# Fitting a nanobody to a basic and aromatic site on acylphosphatase

This site on acylphosphatase poses a mixed chemical problem. Arginine and lysine side chains sit beside exposed backbone, with an aromatic, greasy C-terminal stretch nearby. Covering the polar part strips away water that a binder has to replace with hydrogen bonds or countercharges, while covering the rings is mostly a matter of shape.

Target sequence: MKRLSALVYGKVQGVFFRRNTELIALKLGLTGYVENLKDGSVKVVAEGEEDKLKDLLVWLHKGPENAIVERVSYDFLQATGEFKTFTKVWSKDAFWL

Starting nanobody: QVQLQESGGGLVQAGGSLRLSCAASGTTDSINNAGWYRQAPGKERELVAGIDDEELTDYADSVKSRFTISRDNAKNTVYLQMNSLKPEDTAVYYCAARFGGDLKRVYWGQGTQVTVSS

Modelled complex:
Amino acid sequence: MKRLSALVYGKVQGVFFRRNTELIALKLGLTGYVENLKDGSVKVVAEGEEDKLKDLLVWLHKGPENAIVERVSYDFLQATGEFKTFTKVWSKDAFWL
Amino acid sequence: QVQLQESGGGLVQAGGSLRLSCAASGTTDSINNAGWYRQAPGKERELVAGIDDEELTDYADSVKSRFTISRDNAKNTVYLQMNSLKPEDTAVYYCAARFGGDLKRVYWGQGTQVTVSS
Repeated sequence: MKRLSALVYGKVQGVFFRRNTELIALKLGLTGYVENLKDGSVKVVAEGEEDKLKDLLVWLHKGPENAIVERVSYDFLQATGEFKTFTKVWSKDAFWL
Repeated sequence: QVQLQESGGGLVQAGGSLRLSCAASGTTDSINNAGWYRQAPGKERELVAGIDDEELTDYADSVKSRFTISRDNAKNTVYLQMNSLKPEDTAVYYCAARFGGDLKRVYWGQGTQVTVSS
């Protein structure tokens, strides 16, 4: 069990990127979260089987229909097992004044 | 020129309800994220409720379950439904929002007074 930590850059907020990431991660049996960041990027942290994480990563380079993905920065790390499911999250620090 | 206009404030008795509206104008961009803040005399401005582009929400503990933030993307408007109001909810309420892809710029409304009497 591994961890994918990714940052997705481009026109990726306001296009249901997080909703679609959540749906795909759940279908792949992954746990973790997806979050909008203040710089306009989307952060994805996912844990599960490495081949399923690679499938998610391929999708992150494409995104949903209305997204324009310019770059994905990612690492594979050791899983912690801390997540029970995959969720969309909202970060006060990223989006509050 | 982008503007945010709050409305719906006023004087209400404790236990009552108010609905605040925050309408955006002067832009073709959609609201990305938005929030309601409040400031009572002599206190710092505090976050009350926030909503993002996928309608995830969060609330200050002091208003949780009593207040509901929502949005109408067709009207480019954000709402705050305030139920079971208490005198400690008395403050000027400000709407703040970011638009489209310009996430470094925050726009603020002028504020609307909410006064809750016992």

All structures and outcomes here come from a structure prediction model, and real binding may differ. Numbering runs sequentially along each chain and follows no antibody scheme.

At the start, the nanobody's CDR2 sets D52, D53 and E54 against the target's R18, and L56 and D58 against the target's W90. Nanobody residues N33, Y37, V106 and W108 meet the target's tail at F95 or L97. Mutations are always in the nanobody, and each mutant is compared with the parent sequence, meaning the best design up to that point.

## D53G+E54R

D53G+E54R comes out behind in the prediction, and the model cannot place it reliably. In the parent sequence, D53 forms a salt bridge with the target's R18 and hydrogen bonds to its N36 and G14 backbone. E54 accepts hydrogen bonds from the target's F17–R19 backbone and pairs with its R18 and K88. Removing both acids and bringing arginine into such basic surroundings probably turns attraction into repulsion.

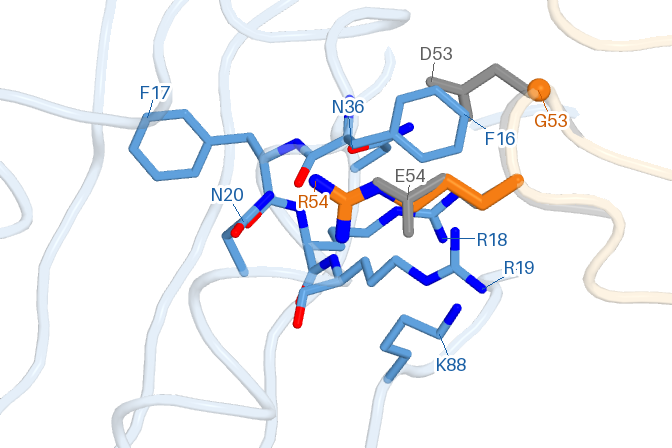
D53G+E54R laid onto the parent pose near the target's F16–R19, N36 and K88, with old side chains gray, new ones orange and target residues blue. Throughout, dashed lines are the polar contacts of just the one model drawn; the description keeps to bonds found in a majority of the models.

## D53K+E54D

Predicted binding is much weaker with D53K+E54D, and no dependable pose emerges. Lysine would put a positive charge beside the target's R18. Aspartate keeps the charge of E54 but is a methylene shorter, so it may fall short of the target's backbone. Either could be responsible.

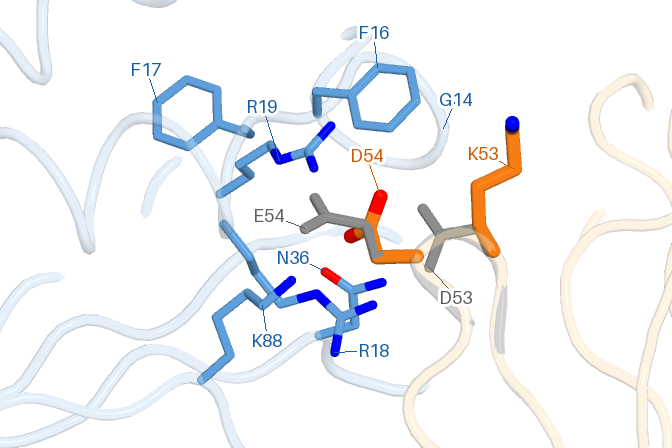
D53K+E54D overlaid on the parent pose, with the target's G14, R18, R19 and K88.

## D52L+D53E

D52L+D53E scores far below the parent sequence, with its placement uncertain. The nanobody's D52 normally pairs with the target's R18 and rests against its W90. Leucine could cover the ring but cannot offset the charge, and glutamate may overshoot the partners that D53 reaches.

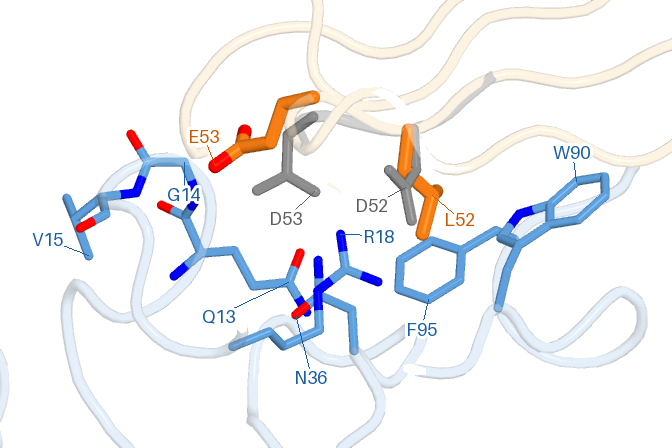
D52L+D53E superimposed on the parent pose near the target's G14, R18, N36 and W90.

## D53S+D58V

D53S+D58V is expected to hurt badly, and the model finds no convincing way to dock it. Serine can hydrogen bond but cannot replace the salt bridge from D53 to the target's R18. Valine seems a reasonable neighbor for the target's W90, which D58 touches, so the lost charge at 53 is the likelier cause.

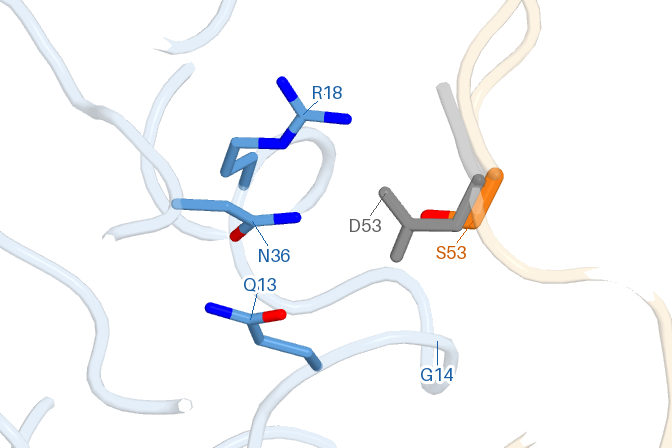
D53S beside the target's Q13, G14, R18 and N36.

## I51P+D52L

With I51P+D52L, the mutant falls far behind in the prediction and has no trustworthy pose. The nanobody's I51 makes no lasting target contact, but proline removes a backbone NH and could distort the strand leading into CDR2. Leucine again gives up the salt bridge from D52 to the target's R18.

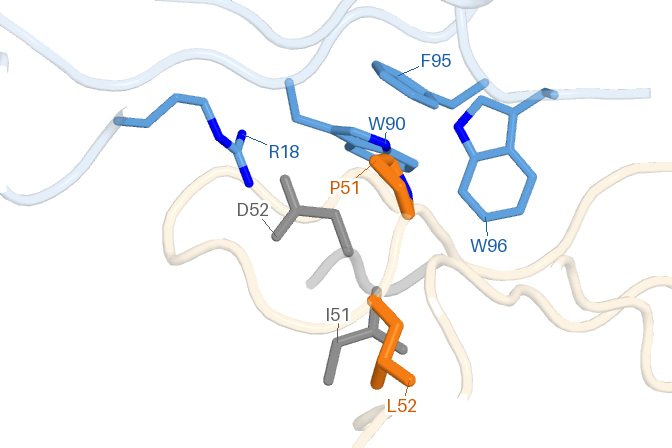
I51P+D52L laid onto the parent pose near the target's R18, W90 and F95.

## G35K+A96V

G35K+A96V is predicted to diminish binding. At the end of CDR1, K35 reaches the target's F95 and W96, where glycine made no regular contact. In CDR3, V96 loses alanine's faint touch on the target's L97.

Elsewhere, the nanobody's L103 gains the target's G40, but N33 and V106 lose their hold on the target's F95 and L97, respectively. The added bulk may displace the tail, trading existing contacts for less useful ones.

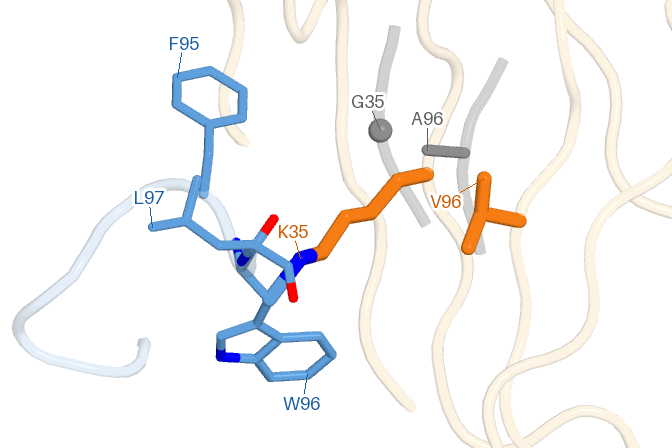
G35K+A96V next to the target's F95, W96 and L97.

## D53E+T57I

D53E+T57I scores below the parent sequence, and its pose is unreliable. The nanobody's T57 only grazes the target's W90, whereas D53 engages the target's G14, R18 and N36. Glutamate preserves the charge, so exact reach may matter at 53, although isoleucine at 57 could also contribute.

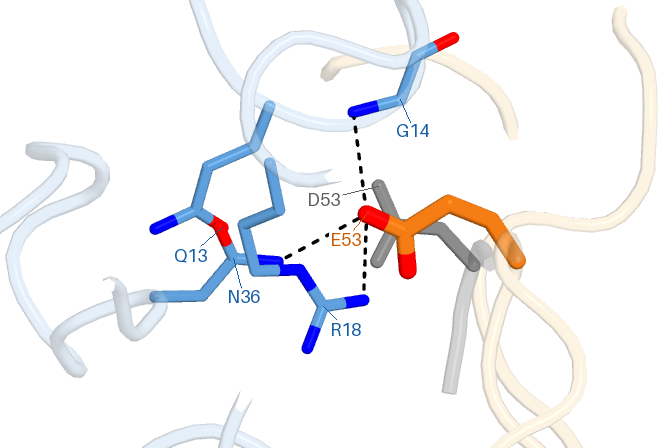
D53E with the target's Q13, G14, R18 and N36.

## D29F+G100L

Predicted binding is stronger with D29F+G100L. In CDR3, L100 lies against the target's G14, a contact glycine did not make. Since a target glycine leaves its backbone exposed, a nonpolar side chain can approach closely.

Position 29 in CDR1 has no consistent target contact before or after, and the nanobody's W108 loses the target's L97. Leucine offers the visible explanation, but an indirect effect of F29 is possible. Both mutations enter the parent sequence.

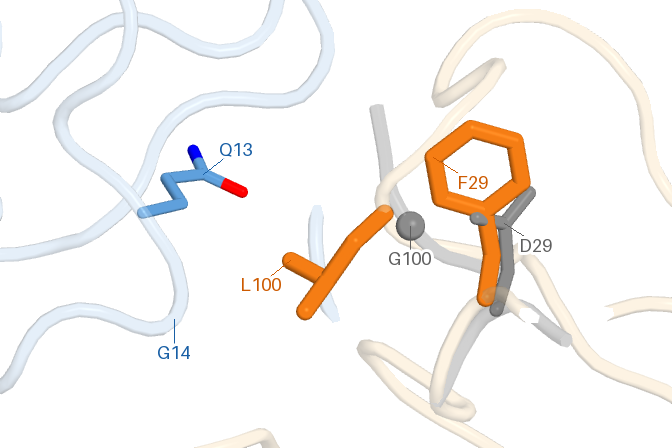
D29F+G100L, shown with the target's Q13 and G14.

## E54D+D58I

E54D+D58I comes out far behind in the prediction. D54 forms salt bridges with the target's R19 and K88, but lacks glutamate's backbone hydrogen bonds and its contacts with the target's F16 and R18. I58 keeps the target's W90 and loses W96, which D58 touches in the current parent sequence. The nanobody's Y37 picks up the target's F95.

The pattern suggests that charge alone is insufficient at 54, and that the carboxylate needs to reach the backbone.

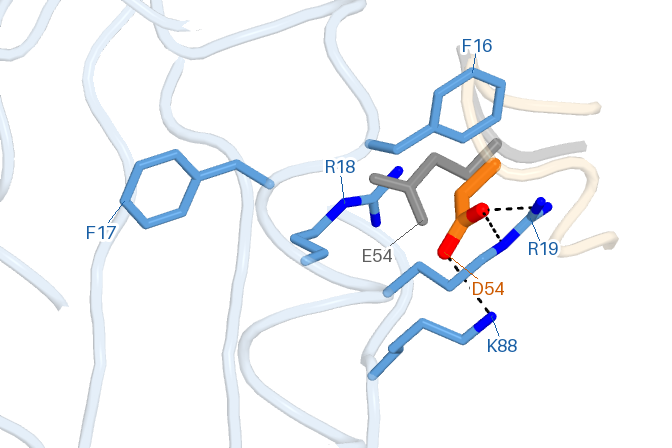
E54D near the target's F16–R19 and K88.

## L56K+T57N

L56K+T57N is predicted to diminish binding sharply, leaving no well-defined pose. The nanobody's L56 normally nestles against the target's K88, V89 and W90. Lysine would swap that compact hydrophobic group for a positive charge near the target's K88 and R18. Asparagine alters a position with only marginal contact, so its role is unclear.

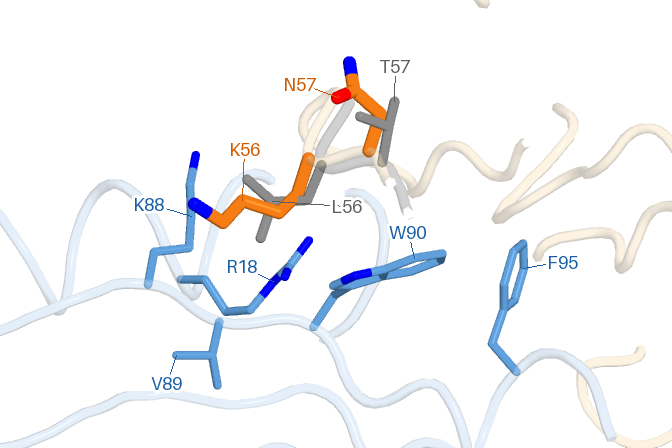
L56K+T57N beside the target's R18, K88, V89 and W90.

## L56Y+D58S

The L56Y+D58S mutant scores well below the parent sequence. Y56 keeps the target's W90 but loses K88 and V89, while S58 keeps the target's W90 but loses W96. The nanobody's W108 regains the target's L97, evidently without compensating. A broad, flat ring may fit poorly where branched leucine sits.

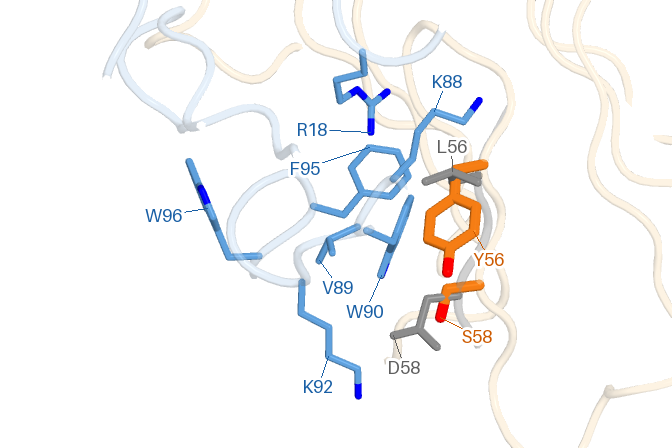
L56Y+D58S with the target's K88, V89, W90 and W96.

## E54D+L56Y

For E54D+L56Y, predicted binding is far weaker and the model cannot settle on a placement. In the parent sequence, both positions touch the target's K88. Each mutation has already shed contacts in another pairing, so shortening the acid while enlarging its neighbor plausibly loosens this whole side of CDR2.

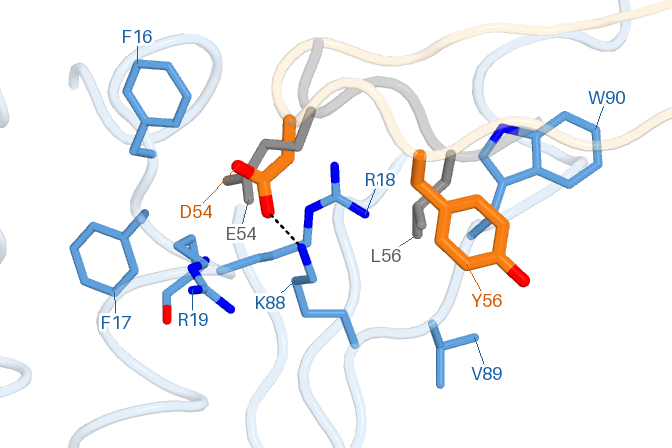
E54D+L56Y near the target's F16–R19 and K88–W90.

## D52R+L100V

D52R+L100V is expected to hurt severely, and no credible pose is found. D52, which now also touches the target's F95, goes from being a salt-bridge partner of the target's R18 to carrying the same charge. Valine may be too short to reach the target's G14 as L100 does. Charge reversal looks the larger problem, though it is not tested alone.

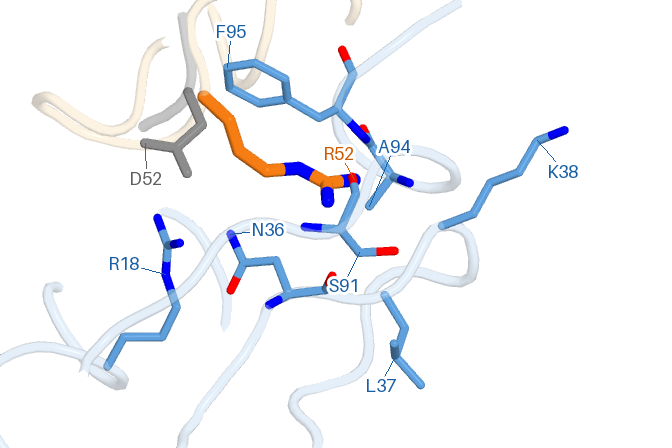
D52R overlaid on the parent pose near the target's R18, N36, K38 and F95.

## L56I+L103H

L56I+L103H comes out about level in the prediction, so the parent sequence is retained. I56 keeps the target's K88 and W90 but loses V89. In CDR3, L103 only brushes the target's Q13, K38 and G40, whereas H103 rests against the target's D39 and G40 and hydrogen bonds to the D39 backbone. Both mutations may be neutral, or a small gain may cancel a small loss.

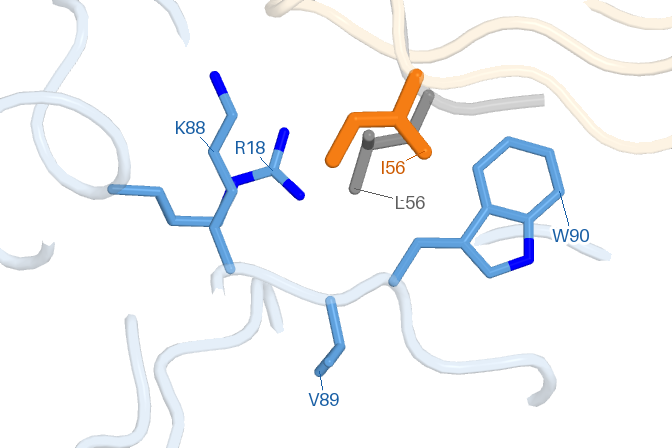
L56I beside the target's R18, K88, V89 and W90.

## G50M+D58K

G50M+D58K is predicted to boost binding. At the base of CDR2, G50 hardly reaches the target's F95 and W96, but M50 fits against the target's W90, A94 and W96. Flexible, nonpolar methionine suits an irregular gap between rings. K58 keeps the target's W90 and loses W96.

The nanobody also gains a backbone hydrogen bond between E54 and the target's K88, plus contacts from L100 to the target's Q13 and from W108 to its L97. The nanobody's N33 and R98 lose hydrogen bonds to the target's A94 backbone. Filling the gap is a plausible reason for the gain, but lysine's share is unknown. Both mutations carry forward.

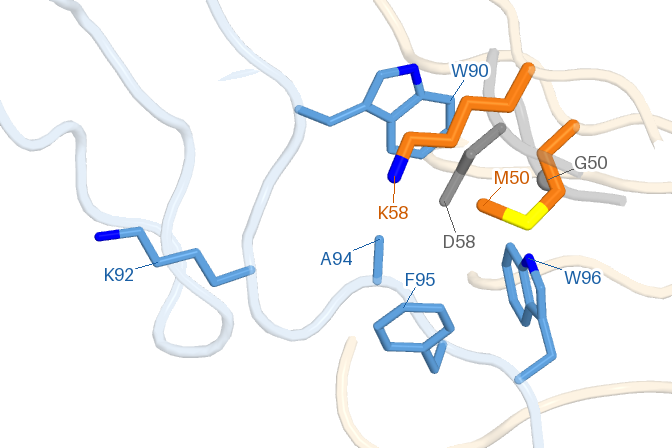
G50M+D58K among the target's W90, A94, F95 and W96.

## T57F+V106Y

T57F+V106Y lands far behind in the prediction. Like threonine, F57 only skims the target's W90. In CDR3, Y106 keeps valine's contact with the target's W96 and adds L97. The contacts do not explain this drop.

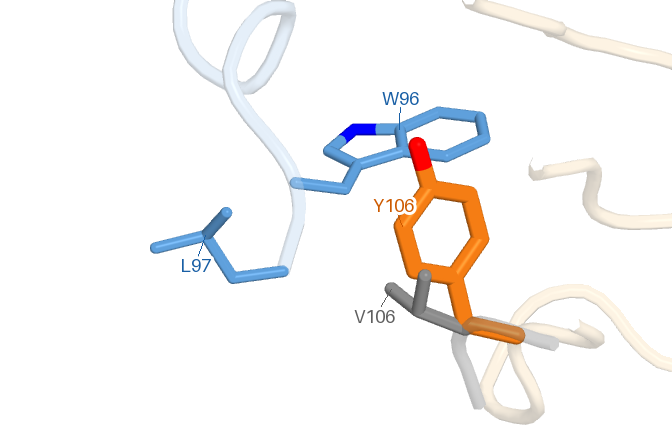
V106Y next to the target's W96 and L97.

## L100S+L103V

Predicted binding is considerably weaker with L100S+L103V. Serine loses the contacts L100 makes with the target's Q13 and G14, while V103 settles against the target's K38. The backbone hydrogen bond between the nanobody's E54 and the target's K88 also disappears.

New contacts from the nanobody's Y37 and A96 to the target's F95, and from L47 to its W96, do not make up the difference. This fits the idea that position 100 needs leucine's reach.

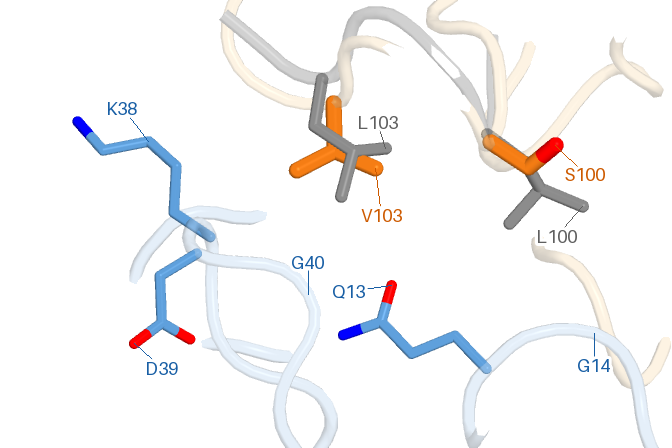
L100S+L103V with the target's Q13, G14 and K38–G40.

## N32R+A97V

N32R+A97V scores above the parent sequence. In CDR1, R32 keeps asparagine's hydrogen bond to the target's Q13, adds one to its L37 backbone and forms a salt bridge with its D93. Arginine's length and multiple donors suit these scattered acceptors. In CDR3, V97 only grazes the target's W96, as alanine does.

The nanobody's R98 also pairs with the target's D93, while W108 loses the target's L97 and E54 loses its backbone hydrogen bond with the target's K88. The new polar network probably drives the gain, though V97 may help indirectly. Both mutations are kept.

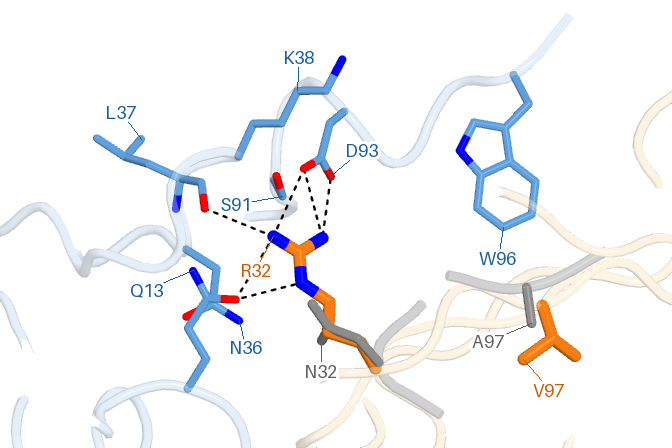
N32R+A97V near the target's Q13, L37, D93 and W96.

## What this target wants from a binder

The best design is D29F+N32R+G50M+D58K+A97V+G100L. It scores far above the starting nanobody, and its interface is confidently predicted.

Final sequence: QVQLQESGGGLVQAGGSLRLSCAASGTTFSIRNAGWYRQAPGKERELVAMIDDEELTKYADSVKSRFTISRDNAKNTVYLQMNSLKPEDTAVYYCAVRFLGDLKRVYWGQGTQVTVSS

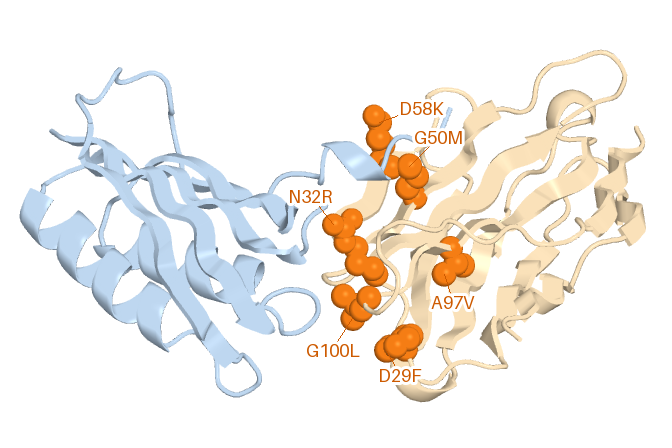
The final complex, with the target pale blue, the nanobody pale orange and side chains that differ from the start as orange spheres.

The predictions favor keeping the nanobody's D52, D53 and E54 around the target's R18. Length appears to matter along with charge: aspartate at 53 fits the target's G14 and N36, and glutamate at 54 reaches the target's F17–R19 backbone. Positive charge finds its place on the nanobody's R32 and R98, facing the target's D93.

Around this polar core, the predictions favor aliphatic side chains of the right size. These are methionine at 50 against the target's W90, A94 and F95, leucine or perhaps isoleucine at 56 against its W90, and leucine at 100 over its Q13 and G14. The nanobody's N33, Y37, A96 and V106 surround the target's W96. F29, K58 and V97 come along in improved pairs, with no demonstrated benefit of their own.

Since every mutant carries a pair of mutations, advice on single positions remains an inference. With that caveat, the predictions favor avoiding any removal, reversal or resizing of the acids at 52–54, lysine or tyrosine at 56, and smaller residues at 100. They also argue against adding bulk near the target's tail merely to gain contact, as in G35K+A96V and T57F+V106Y.